# Reshaping a minibinder at the surface of RecX

The binder in this study covers a mostly helical patch on the regulatory protein RecX from Micrococcales, where hydrophobic side chains and a short loop lie beside an acidic edge. All structures and substitution effects described here come from computation, and none has been measured.

The target sequence, which may be one domain of the protein: MAGAELTEHAREAILRTLTAAPKSRRQLMDAMTRKGYPSEVLEPILDRFEEVGLVDDAEYAGMIVRTRHGERGLSRRAIAQELRRKGIDDETATGALDQVDDDDEHDAARELVQRRLARTTGLDREVRTRRVVGMLARKGYSPGLALTLVREELAREGEEADDEPYGGFDDL

The starting minibinder, 63 residues long: MAELIQILRDLSPAEAELLIRQKLGPGPTFGGFTAQEIYDELKKVNDPRLERAYRALEEIIAQ

A model of the two together, with the target as the first chain:
Amino acid sequence: MAGAELTEHAREAILRTLTAAPKSRRQLMDAMTRKGYPSEVLEPILDRFEEVGLVDDAEYAGMIVRTRHGERGLSRRAIAQELRRKGIDDETATGALDQVDDDDEHDAARELVQRRLARTTGLDREVRTRRVVGMLARKGYSPGLALTLVREELAREGEEADDEPYGGFDDL
Amino acid sequence: MAELIQILRDLSPAEAELLIRQKLGPGPTFGGFTAQEIYDELKKVNDPRLERAYRALEEIIAQ
Repeated sequence: MAGAELTEHAREAILRTLTAAPKSRRQLMDAMTRKGYPSEVLEPILDRFEEVGLVDDAEYAGMIVRTRHGERGLSRRAIAQELRRKGIDDETATGALDQVDDDDEHDAARELVQRRLARTTGLDREVRTRRVVGMLARKGYSPGLALTLVREELAREGEEADDEPYGGFDDL
Repeated sequence: MAELIQILRDLSPAEAELLIRQKLGPGPTFGGFTAQEIYDELKKVNDPRLERAYRALEEIIAQ
């Protein structure tokens, strides 16, 4: 077998994969192994790609954290599970997750609660609470935090309804 | 900067283009340099193998 030809073929396959979307090193290794490339061929290519920055697990993890927390409001716990599934080691994941602290998490959870409660103002309080707590649980937030936030925001909603001038909260 | 230019010259044309797009598409800098700074230095090299890199940088700078 011509080793240089196999290496070039593997390099082109990795490059094509990266052109379509960012990937972790482990994702690339797994995908190329499934295509039949031996690890002896893949490791030097991936080492070089890491060296020059074409593969960068820290950068990939940081992007995942920013998009999942900033766009979907996921907790650090839920994001950590996703990073592990995507092949990011614990040290790299911890480093990426440091950009989100407790206050950031609580603020994100509260915003989610506010948004969901605004869409359900005609429903029974217990139904609304159960739906919002369930949504927060799926995003990785603790039940205690979820209940605390829901109770606080429902109380705030009641105060706003009492204080609204003419044309107050009339949910449709 | 000299290290960054040498890395780009050592890569294949496709690899260099991809690296530029990966680092400067979403982010404002690569290796601490903006797209304009990298473009200005890379153009001085005048290397035909870097044509795809030049075009990628021009597109990024234009936006």

Binder helix 2 supplies most of the starting interface. Its E15 lies against target L15, F49 and L54, and its L18 against target L15, L18 and L54. Binder L19 and Q22 also meet target L54, while binder K23 reaches the acidic edge. To one side, binder I7 and L11 cover target V52. Each candidate is built on and compared with the baseline, the best design so far.

## Helix 2 and the target loop

The first candidate carries L19V/K23I. With these in place, predicted binding is much weaker than for the baseline. Binder L19 ordinarily rests on target G53 and L54, while binder K23 hydrogen-bonds to the G53 backbone and forms salt bridges with target D56 and E59. The candidate cannot be placed reliably, so its contacts are unknown. Isoleucine cannot supply lysine's polar interactions, however, and both new residues are β-branched, which may suit the helix poorly.

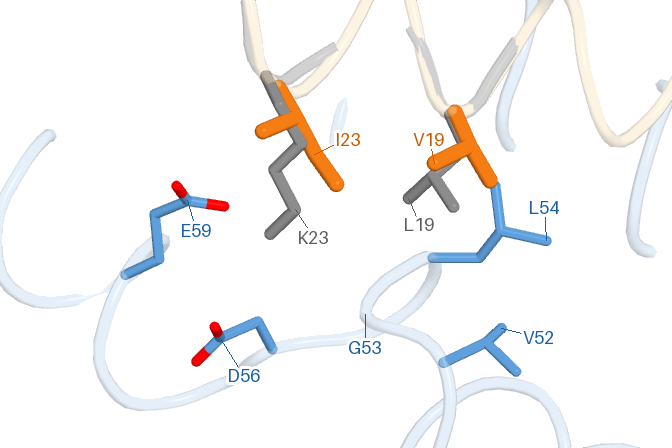
K23I and L19V, laid onto the baseline pose near target V52, G53, L54, D56 and E59, with old side chains gray, new ones orange and target residues blue. The close-ups each come from a single predicted structure, whose polar contacts are dashed; the text follows the consensus of the predictions, so the two can differ.

Applied to the baseline, E15R/L19F/K23H strongly disfavors binding in the model. No dependable arrangement emerges. Binder position 15 reverses its charge beside target L15 and F49, phenylalanine may crowd the target loop, and histidine, short and mostly uncharged, is unlikely to replace lysine's salt bridges. Any of these could contribute.

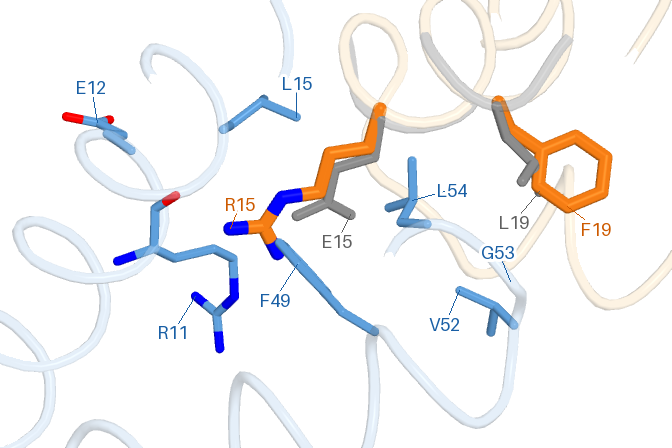
E15R and L19F, overlaid on the baseline pose beside target R11, L15, F49, G53 and L54.

Predicted binding with E15D/L18Y/Q22N/K23Q worsens sharply. The model finds no convincing pose. Some of these substitutions look conservative, but aspartate and asparagine each shorten a side chain that reached target L54. Tyrosine also brings a bulky ring among the target leucines, and glutamine removes the charge facing the acidic edge.

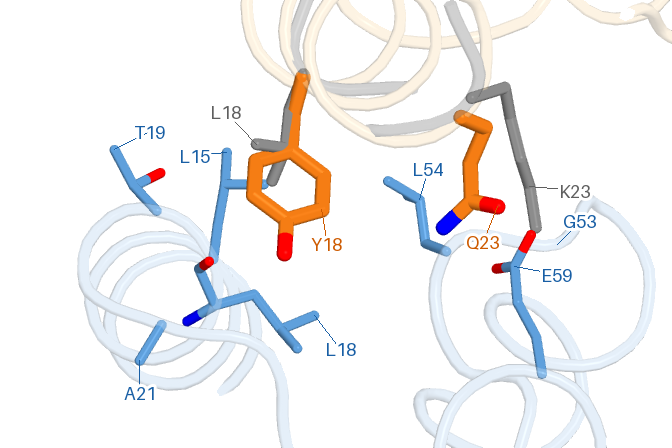
K23Q and L18Y, laid onto the baseline pose near target L15, L18, G53, L54 and E59.

## The far end of helix 2

For Q22R/P26R/V45F, the model expects binding to rise, and this candidate becomes the baseline. Binder Q22 leaned on target L54, whereas R22 donates a hydrogen bond to the backbone of target L18. Binder R26 lies against target E59, where proline had no lasting contact, and F45 in helix 3 stays off the interface. Arginine's reach and the removal of a helical proline are both plausible benefits, though they cannot be separated here.

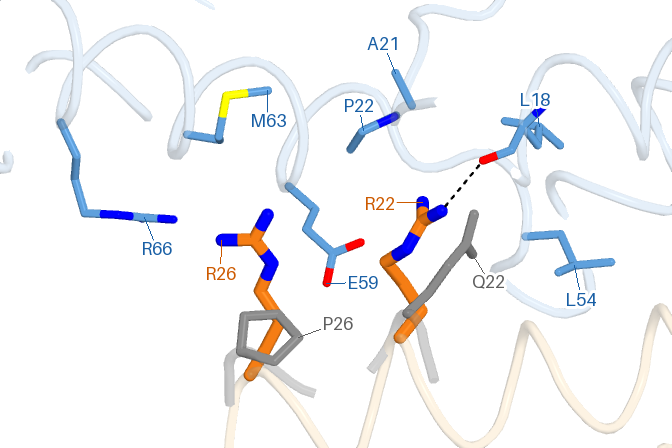
Q22R and P26R among target L18, P22, L54, E59 and R66.

With R22Q/L24F/R26V/G31D in place, computed binding is about the same as for the baseline, which is kept. Binder position 22 trades its hydrogen bond for the earlier contact with target L54, and binder L18 loses touch with target T19. Binder V26 still meets target E59, while F24 and D31 make no persistent target contact. An unchanged result can conceal gains and losses that cancel.

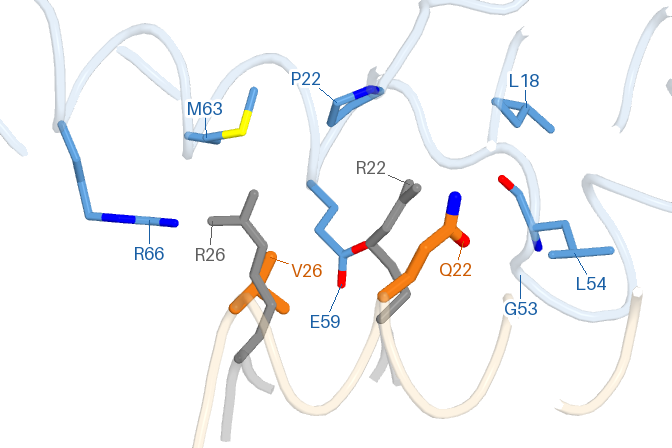
R22Q and R26V near target L18, P22, L54 and E59.

## The hydrophobic center and its rim

E15L/L18H/K23Y is predicted to disfavor binding heavily. The binder's position becomes uncertain. Histidine puts a polar ring where binder L18 fitted against target L18, T19 and L54, and tyrosine cannot form lysine's salt bridge to target D56. Whatever leucine might offer at binder position 15, it does not rescue the combination.

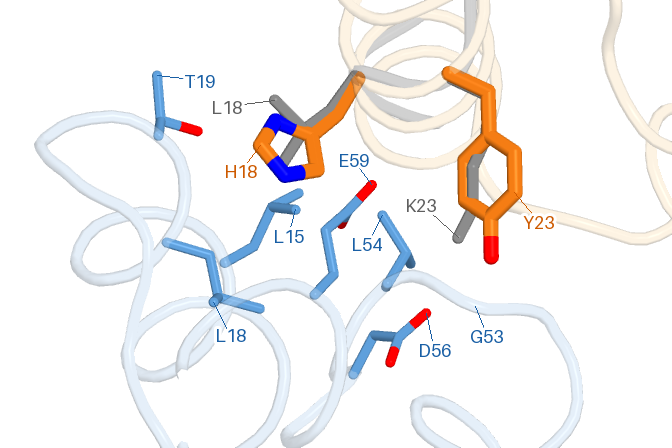
K23Y and L18H, overlaid on the baseline pose with target L18, T19, L54, D56 and E59.

Modelled binding with D10E/L11F/E15S/R22M worsens greatly. The binder shifts and finds new partners: its E10 pairs with target R48, its F11 meets target R11 and F49, and its S12 and S15 hydrogen-bond to target E8. Binder M22 rests on target L18 and T19, and binder R26 takes over the backbone hydrogen bond. Meanwhile, binder L18 loses its hold on target L18, T19 and L54. The new contacts apparently cannot make up for the lost central packing.

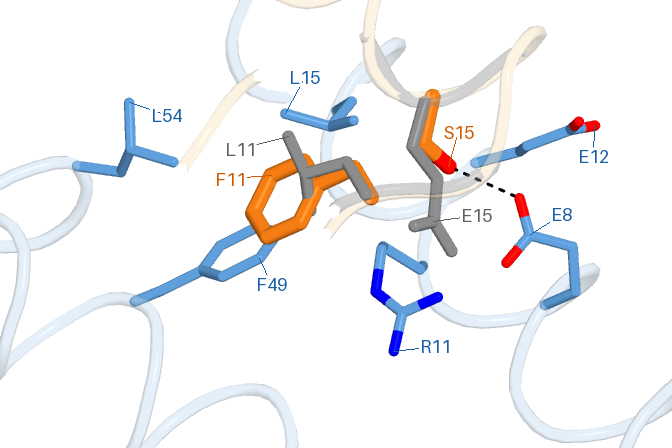
E15S and L11F near target E8, R11, L15 and F49, with the old binder laid onto the new pose.

For D10E/A14E/L18M, the model expects binding to fall steeply. The contacts do not explain this well. Binder E10 gains a salt bridge to target R48, M18 keeps leucine's partners and adds target L15, and E14 loses only alanine's slight brush with that residue. Methionine's flexibility or an extra charge near the hydrophobic patch might be costly.

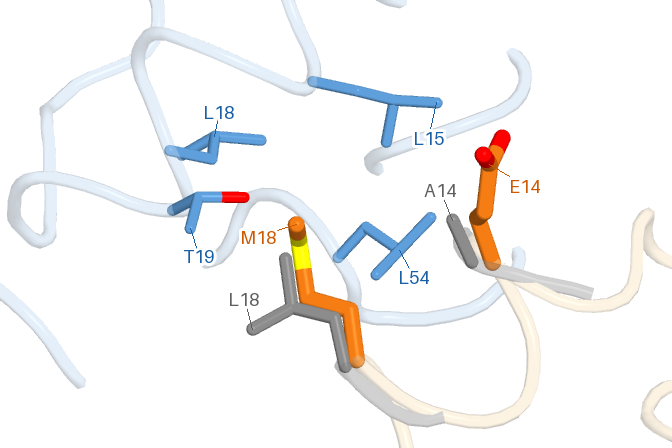
L18M and A14E beside target L15, L18, T19 and L54.

With E15I/R22D in place, expected binding is far weaker than for the baseline. There is no trustworthy pose to inspect. Aspartate's side chain cannot donate arginine's hydrogen bond to the target L18 backbone, and branched isoleucine may fit against target L15, F49 and L54 less well than glutamate's slender stem.

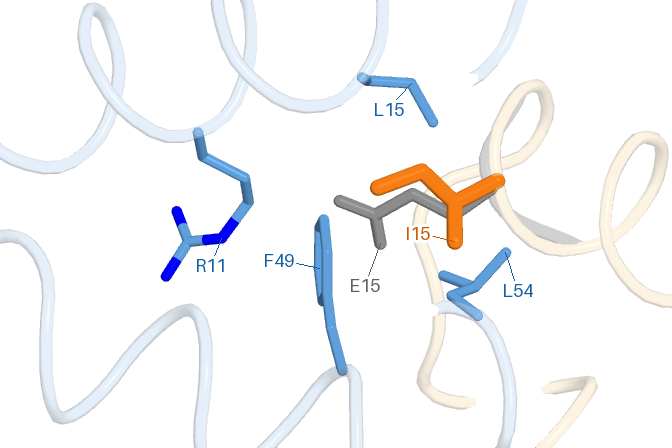
E15I, laid onto the baseline pose among target R11, L15, F49 and L54.

## Beside the acidic edge

Applied to the baseline, L24F/R26V favors predicted binding, and both substitutions are carried forward. Binder V26 touches target E59 as arginine did, and F24 has no regular target partner, so the contacts leave the gain unexplained. Position 26 evidently does not need a positive charge. The same pair brought no gain when accompanied by R22Q/G31D, which suggests that one or both of those substitutions offset it.

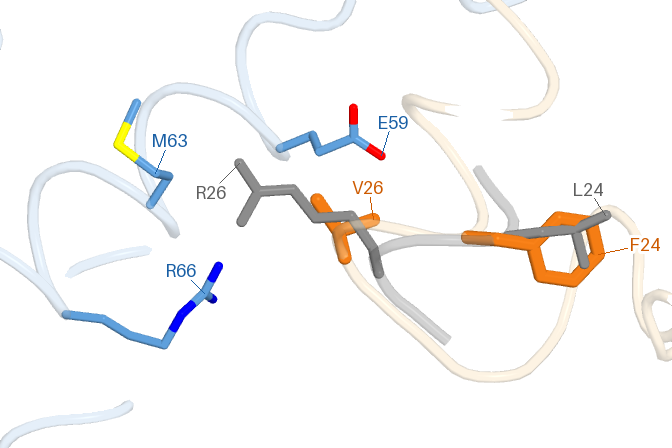
R26V and L24F, with target E59, M63 and R66.

## The contact face and the surrounding scaffold

Computed binding with A14Q/E15D/L18K worsens. In this baseline, binder E15 forms a salt bridge with target R11 as well as covering target L15, F49 and L54. The candidate slides to a different pose, where D15 and K18 both meet target T19, the lysine hydrogen-bonding to its backbone, and Q14 has no settled partner. Binder E3 gains a salt bridge to target R48 and binder I7 moves from target V52 to F49, but binder L19 and K23 leave target G53. A shorter acid and a charged replacement for leucine probably suit the hydrophobic center poorly.

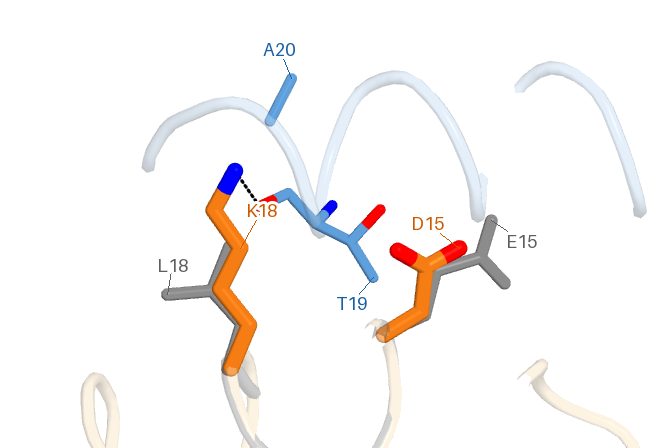
L18K and E15D near target T19 and A20, with the old binder laid onto the new pose.

For G31N/F45V, the model expects binding to hold, and the baseline stays. Neither position engages the target consistently before or after, although binder D10 picks up a salt bridge with target R48. Since restoring V45 has no apparent cost here, the earlier gain more likely came from Q22R, P26R or both.

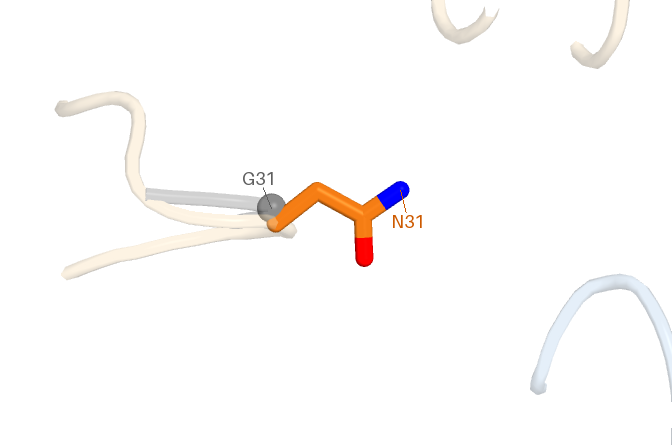
G31N, with no target residue close enough to be drawn.

With A2E/R22Q/G25S in place, predicted binding is weaker than for the baseline. Binder R22 hydrogen-bonds to the target L18 backbone and lies against target P22, whereas Q22 only grazes target L18, G53 and L54. Binder K23 regains its hydrogen bond to target G53, but that does not suffice. Binder positions 2 and 25 remain without stable target contacts, making the loss of arginine the likeliest cause, though it is not isolated.

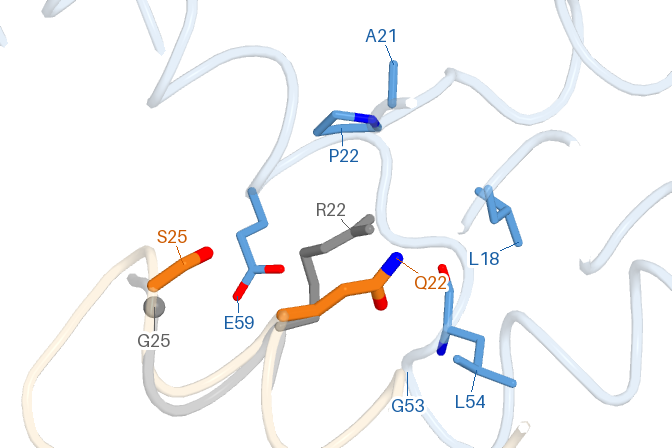
R22Q and G25S, with target L18, P22, G53 and L54.

## Helices 1 and 2 around target V52

In the model, I7N/E15Q/K23R/V26R strongly disfavors binding. The complex has no well-defined arrangement. Glutamine keeps the length of binder E15 but lacks the charge that pairs with target R11, and asparagine offers target V52 little hydrophobic surface. Arginine preserves the charge of binder K23 in a different shape. R26 was tolerated in an earlier baseline, so it is unlikely to explain the loss alone.

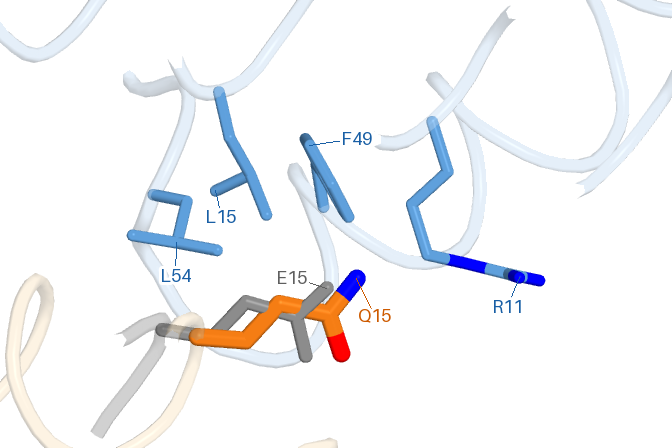
E15Q beside target R11, L15, F49 and L54.

Predicted binding with I7T/G25S/E37Q/L42A improves, making this the new baseline. Binder T7 keeps isoleucine's contact with target V52, perhaps because threonine is also β-branched and carries a methyl group. Binder S25, Q37 and A42 have no sustained target contact. The contacts give no clear reason for the gain, and an effect on the binder's own fold is possible.

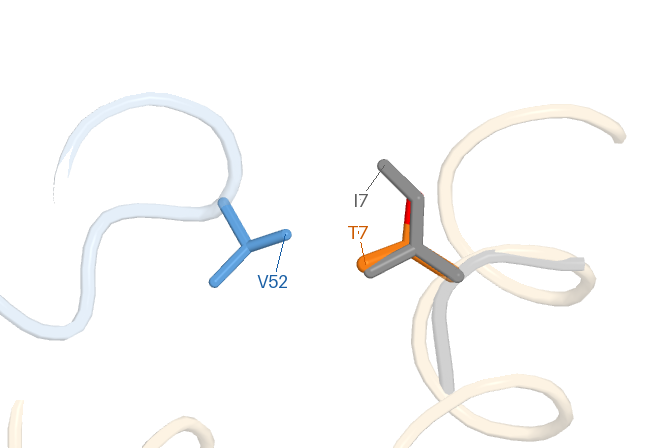
I7T next to target V52.

For A14S/L18M/L19F, the model expects binding to fall a long way. It cannot settle on a placement. Baseline L18 fits among target L15, L18, T19 and L54, and baseline L19 covers target G53 and L54, while A14 only skims target L15. L18M and L19F each appeared in an earlier large loss, consistent with a preference for leucine's shape at both sites.

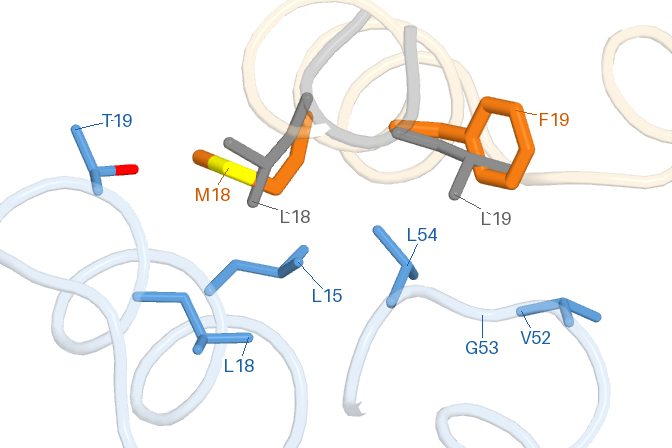
L18M and L19F among target L15, L18, T19, V52, G53 and L54.

## The interface as a whole

The best design carries I7T/Q22R/L24F/G25S/P26V/E37Q/L42A/V45F. Its interface is modelled with confidence, and its predicted binding is far better than that of the starting design.

Its sequence: MAELIQTLRDLSPAEAELLIRRKFSVGPTFGGFTAQQIYDEAKKFNDPRLERAYRALEEIIAQ

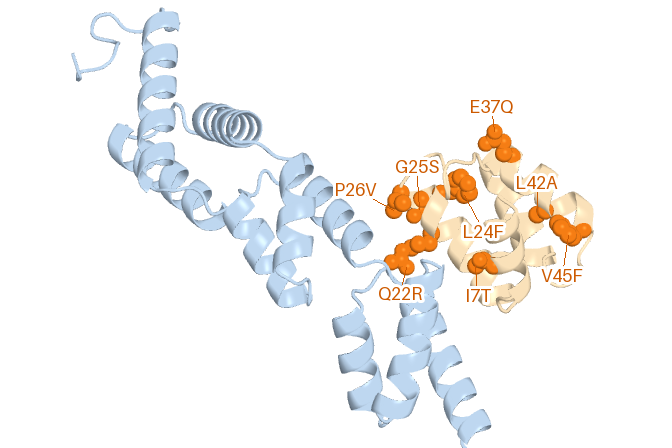
The whole final complex, with the target pale blue, the binder pale orange and side chains that differ from the start as orange spheres.

The predictions favor keeping binder E15, L18, L19 and K23. The leucines cover the hydrophobic surface around target L54. Glutamate lays its stem on the same patch while pairing with target R11, and lysine reaches past target G53 to D56 and E59. Every candidate that alters any of these positions is predicted to bind worse, although none tests a substitution alone.

Around that core, the predictions favor arginine at binder position 22, which rests on target P22 in the best design and bonds to the target backbone in earlier baselines. Compact side chains serve at binder position 26, beside target E59, and at position 7, which joins binder L11 on target V52. The changes to avoid appear to be rings or charges in place of the central leucines, shortening or neutralizing binder E15 and K23, and adding salt bridges at the rim at the expense of central packing.